Mutating a minibinder against a GSKIP domain-containing protein

The target is a GSKIP domain-containing protein from Ceratobasidiaceae, possibly a single domain of it.

Target sequence: MDPPSLENELVLSLKELSYGVKSSQVLTNGPLAGSKGAPPMATIVMPDDVGITVQVSEKGWQVCDPISHVAAPRRFETLDDLLTEYNAEYAKQRQDALMQKLLAVAAEREPIE

Starting binder sequence: MSKDEKIEEVSEEIRSAGYPKLVPPLLAIAERVRRGDKVRVRAIPRGASLPSVDLVFRMGDKEATIYRLSRELMELLLKFAKIITQ

Structure prediction before any mutation:
């Protein structure tokens, strides 16, 4: 079987970040599709109803124009970092989610009678 | 430098990296370890071409996975874990 693909990384990242977005949709085609194996892309509706279009390539995550799909030059290591930069409500929800995971690890056992 | 001073130094690094809300639960984990509990932290590389990792924190029967960390946050959390387990 082939190694993990960038499409798979897109799908998994969207699934793992679903706590912080309203919805997402992988784009199967774009204006640049088919020319040189265009990077996988998705649209994401943020918690404040703002839409953002993103792509993933070997060089990282980028915001894309929603119509032309041309990528902005800024690159991020993770989709989390990208969304944190572009959406303050997502950034709050991300930290809250990470905080809750660590609190669960620290939780005391319930008393036993 | 004392263990407590090292913990505060790394806690400030985590705050400055943009994650102040993670410090209180990390300090709670540190207190549990001070009382004799054991914590295990494991890094699992992610992605075909992107530098990201998952960290798995385990203490007793509690476990949580923090998905798709950048290297900066991963390194800070591992540094914290190393200090509290020394």

All structures and changes in binding described here are computed predictions, not measurements.

The first trial mutates binder arginines 32 and 71 to lysine, which is predicted to be neutral. Lys32 keeps a hydrogen bond to the backbone of target Ala106 but loses the one to Ala107 and the salt bridge to Glu108. Binder residue 71 retains its backbone hydrogen bond to target Glu77. The starting design remains the current lead.

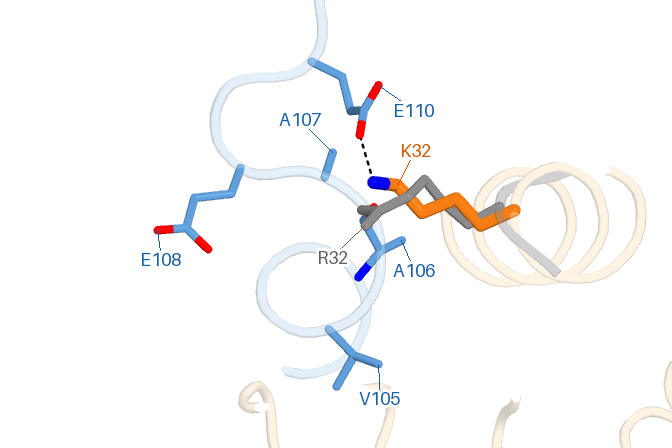
Arginine 32 to lysine near target Ala106, Ala107 and Glu108, with the old side chain gray, the new one orange and target residues blue. Each close-up shows one of several predicted models, with close polar atoms joined by dashes; the text goes by what most predictions agree on, which may be fewer bonds.

Alanine 48 to arginine with leucine 50 to isoleucine ranks about level with the current lead and is not kept. Arg48 adds contact with target Pro3 but loses a backbone hydrogen bond to Glu9, while Ile50 trades target Trp61 for Glu77. This binder loop seems to exchange contacts without net gain.

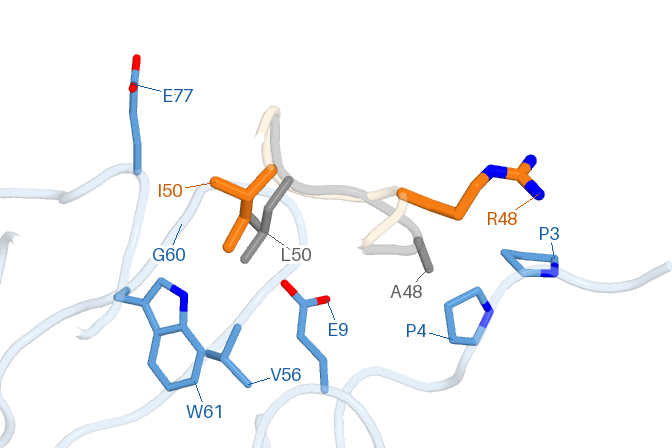
Alanine 48 to arginine and leucine 50 to isoleucine, near target Pro3, Glu9, Trp61 and Glu77.

Alanine 48 to tyrosine leaves the ranking essentially unchanged, so alanine stays. The ring only grazes target Ser5 and Glu9, and alanine's contact with target Pro4 and hydrogen bond to Glu9 disappear, suggesting that neither is crucial.

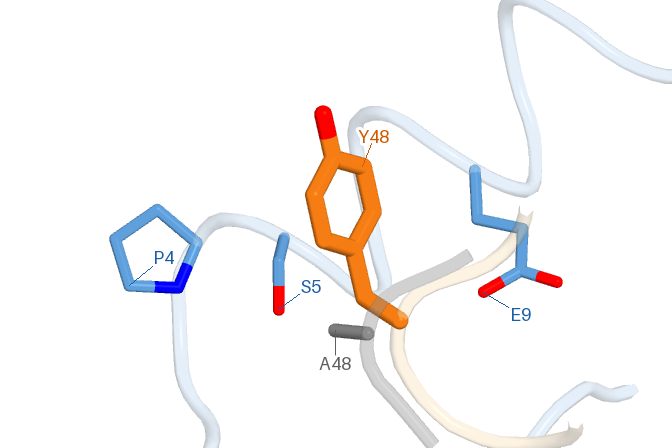
Alanine 48 to tyrosine, beside target Pro4, Ser5 and Glu9.

The next trial combines alanine 28 to leucine, isoleucine 29 to methionine and alanine 48 to proline. It ranks higher and becomes the current lead. Leu28 rests against target Ala106 and Ala107, where alanine hardly reached, and Met29 adds target Leu102 to Val105 and Ala106. Pro48 meets target Pro3, and binder Arg46 gains a salt bridge to target Glu9. Fuller hydrophobic coverage of the target's last helix may explain the gain, though no mutation can be credited individually.

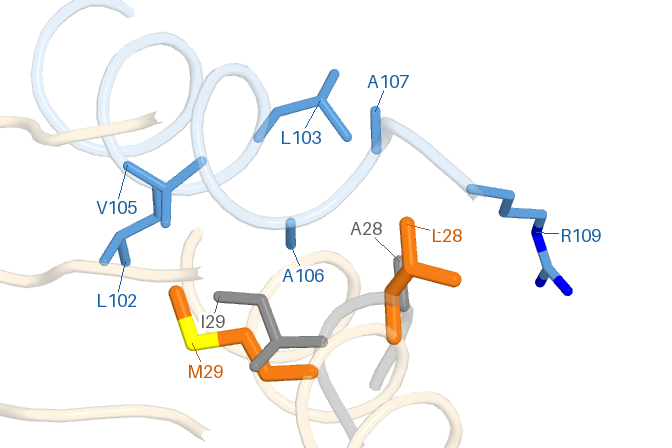
Alanine 28 to leucine and isoleucine 29 to methionine, near target Leu102, Val105, Ala106 and Ala107.

With lysine 62 to methionine and arginine 68 to valine, the design is far less likely to bind, by the model, and is dropped. The variant cannot be placed reliably on the target. In the current lead, Lys62 makes only glancing contact, whereas Arg68 forms salt bridges with target Glu16 and Asp80. Valine cannot replace those, making it the likelier cause.

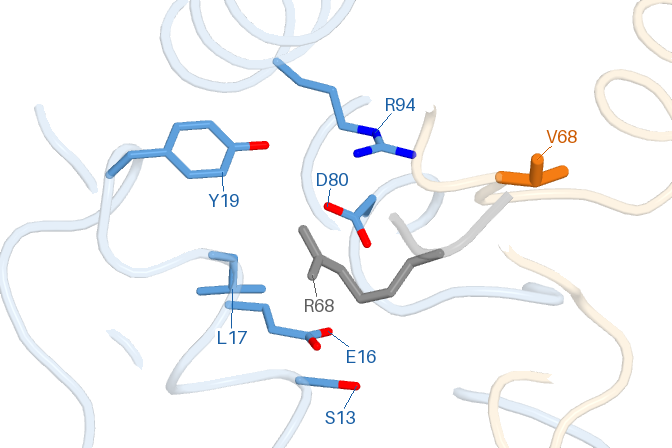
Arginine 68 to valine, overlaid on the earlier design's pose near target Ser13, Glu16, Asp80 and Arg94.

Phenylalanine 57 to methionine is predicted to be deleterious and is not kept. The ring spans target Leu102 and Val105, while methionine reaches only Leu102. A broad, rigid side chain probably fills this hydrophobic space better than a thin, flexible one.

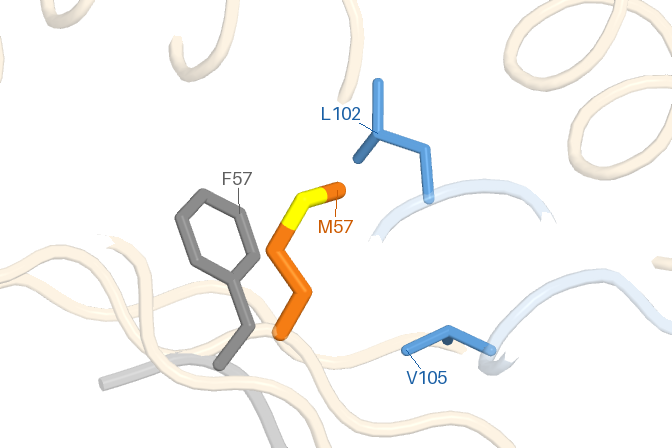
Phenylalanine 57 to methionine, facing target Leu102 and Val105.

Glycine 47 to serine ranks higher and joins the current lead. Glycine has no stable target contact and serine only brushes target Glu9, so contacts do not explain the gain. Serine may restrict the flexibility of the binder loop.

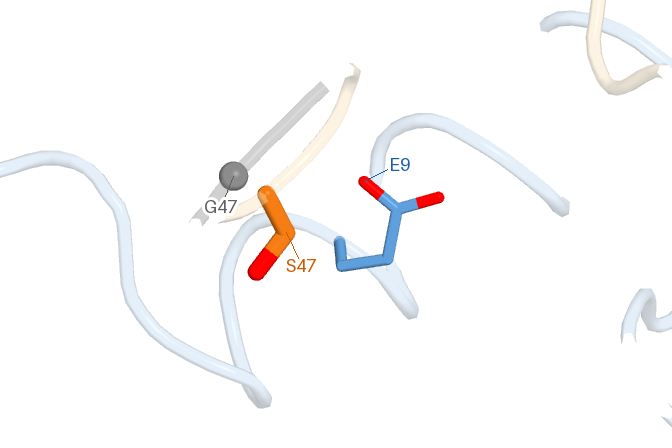
Glycine 47 to serine, near target Glu9.

Tyrosine 19 to lysine with arginine 32 to glutamine ranks far lower and is discarded. Lys19 loses tyrosine's contact with target Leu98 and pairs with target Asp80, which loses its salt bridge to binder Arg68. Gln32 gives up hydrogen bonds to the target backbone and contact with Glu108. Competition for Asp80 is one possible explanation, but either mutation could contribute.

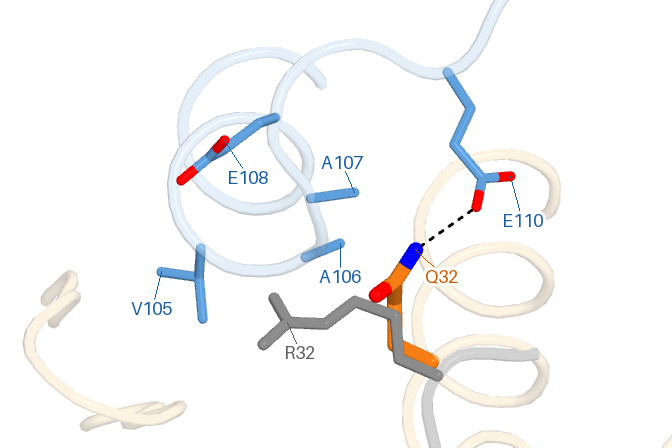
Arginine 32 to glutamine, near target Val105, Ala106 and Glu108.

On its own, tyrosine 19 to arginine is predicted to be strongly deleterious, so tyrosine stays. Arginine retains contact with target Gln95 but, like lysine, loses Leu98. Both results suggest that this site suits an aromatic ring better than a flexible, positively charged side chain.

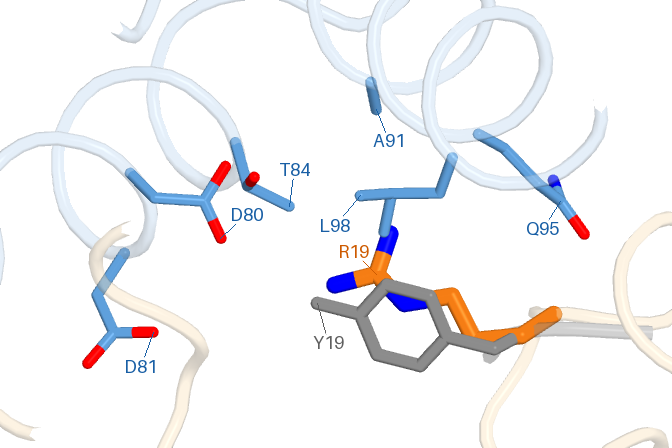
Tyrosine 19 to arginine, near target Asp80, Gln95 and Leu98.

Leucine 28 to valine, arginine 46 to lysine and phenylalanine 57 to leucine together rank far lower, and none is kept. Val28 still meets target Ala106, but Lys46 loses the salt bridges to target Glu9 and Glu16. Leu57, like methionine earlier, misses target Val105. The charged and hydrophobic losses may add up.

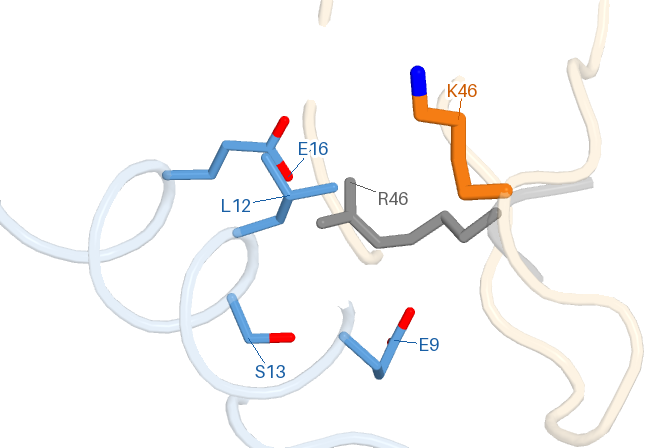
Arginine 46 to lysine, near target Glu9, Ser13 and Glu16.

Methionine 59 to glutamine plus glutamate 63 to leucine makes binding far less likely, by the model, and is rejected. Met59 lies against target Val105, which glutamine only skims, while binder residue 63 is marginal either way. Putting a polar amide at a hydrophobic contact is the more obvious suspect.

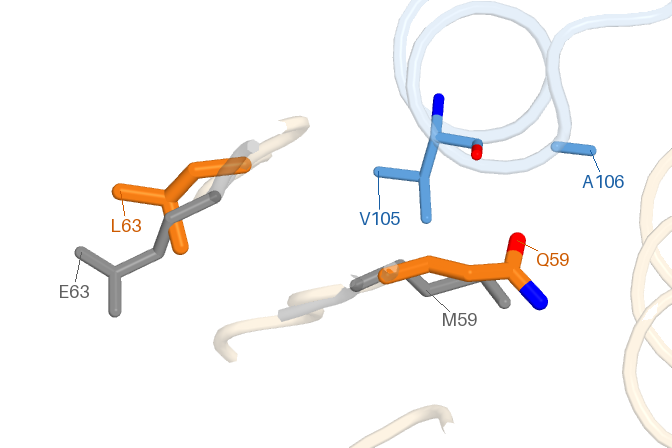
Methionine 59 to glutamine and glutamate 63 to leucine, near target Val105 and Ala106.

Leucine 28 to glutamine with arginine 32 to methionine is predicted to be neutral, leaving the current lead in place. Both new side chains contact target Ala106, although arginine's hydrogen bonds to the target backbone are gone. Those bonds appear dispensable, which points toward binder position 19 as the main problem in the earlier trial containing Gln32.

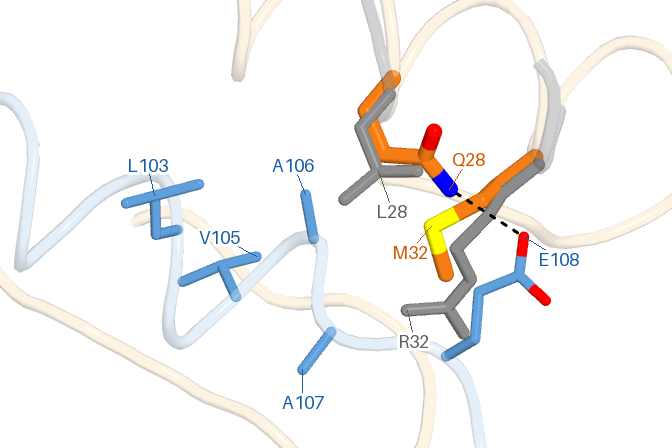
Leucine 28 to glutamine and arginine 32 to methionine, near target Val105, Ala106 and Glu108.

Another trial makes leucine 26 to isoleucine, arginine 35 to glutamate and leucine 69 to lysine. It ranks far lower and is dropped, with no dependable bound arrangement to inspect. Judging from the current lead, Glu35 could turn a salt bridge with target Glu108 into repulsion, Ile26 could fit target Leu102 poorly, and Lys69 could repel target Arg94.

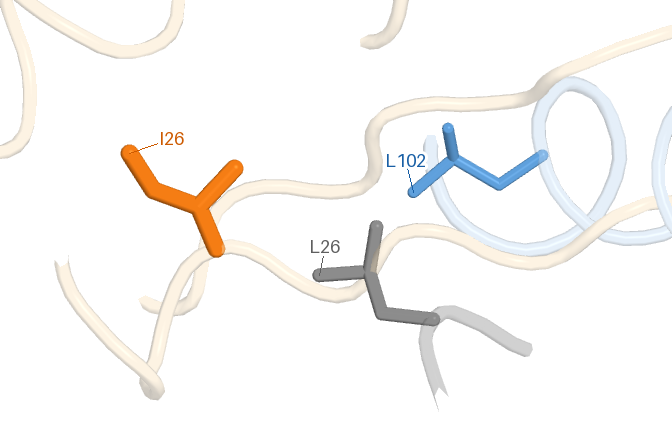
Leucine 26 to isoleucine, overlaid on the earlier design's pose beside target Leu102.

Lysine 21 to glutamine, glutamate 63 to aspartate and leucine 69 to phenylalanine are jointly predicted to be strongly deleterious and are not kept. Gln21 loses the salt bridge to target Asp96, the backbone hydrogen bond to Gln95 and close contact with Met99. Asp63 stays peripheral, and the new contact between Phe69 and target Leu98 apparently does not compensate.

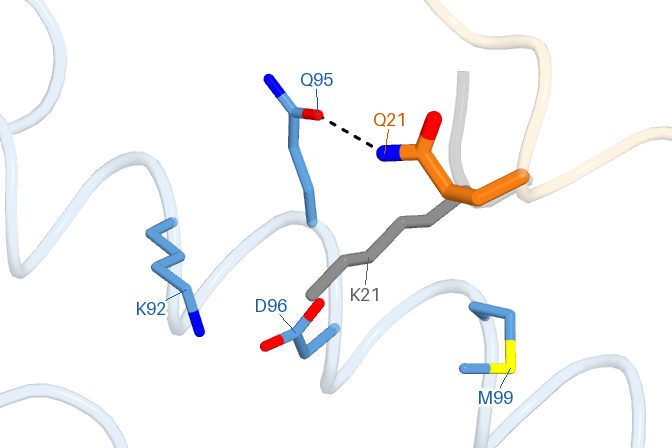
Lysine 21 to glutamine, near target Gln95, Asp96 and Met99.

Serine 49 to glutamate with tyrosine 67 to histidine is predicted to be beneficial, and both enter the current lead. Glu49 keeps contact with target Leu6 and adds a hydrogen bond to Ser5, despite lying near the like-charged target Glu58. His67 preserves tyrosine's contacts with target Glu16 and Arg94. The new hydrogen bond may help, but neither mutation is tested alone.

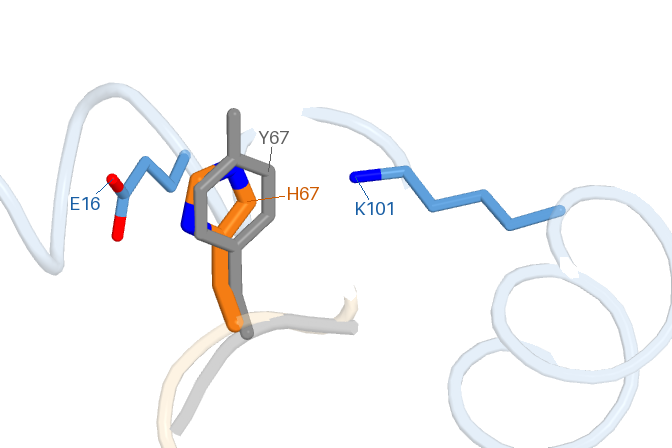
Tyrosine 67 to histidine, near target Glu16 and Lys101.

Lysine 62 to arginine ranks lower, so lysine stays. In the current lead, lysine donates a hydrogen bond to the backbone of target Ala107, whereas arginine leans on Val105 instead. The charge is unchanged, so geometry probably accounts for the difference.

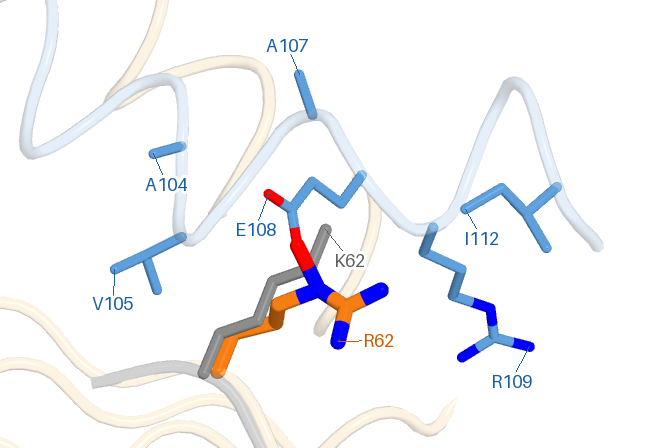
Lysine 62 to arginine, near target Val105, Ala107 and Glu108.

The best design overall ranks far higher than the start and has a confidently predicted interface. It carries Leu28, Met29, Ser47, Pro48, Glu49 and His67.

Final binder sequence: MSKDEKIEEVSEEIRSAGYPKLVPPLLLMAERVRRGDKVRVRAIPRSPELPSVDLVFRMGDKEATIHRLSRELMELLLKFAKIITQ

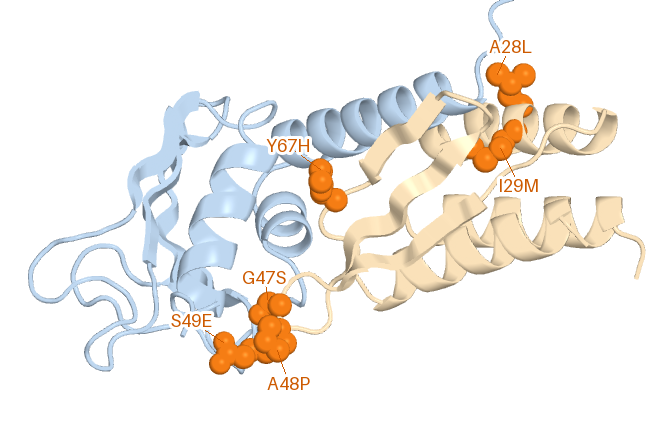
The final complex, with the target pale blue, the binder pale orange and side chains that differ from the start as orange spheres.

The predictions favor a binder that covers target Leu98, Met99, Leu102, Val105 and Ala106 with hydrophobic side chains. Binder Leu22, Pro25, Leu26, Leu28 and Met29 supply much of this surface, alongside aromatic rings at 19 and 57 and a nonpolar side chain at 59. The two rings have the most direct support, since replacing either alone lowers the ranking.

Around that patch, the favored design pairs binder Lys21 with target Asp96, Arg35 with target Glu108, Arg46 with target Glu9 and Glu16, and Arg68 with target Glu16 and Asp80, although these positions are only mutated in combinations. The predictions also prefer serine to glycine at binder position 47, lysine to arginine at 62, and Glu49 together with His67, while positions 32 and 48 tolerate some variety. They argue against a positive charge at 19, reduced hydrophobic coverage of target Val105, and removing or reversing the positive charges at binder positions 21, 35, 46 and 68.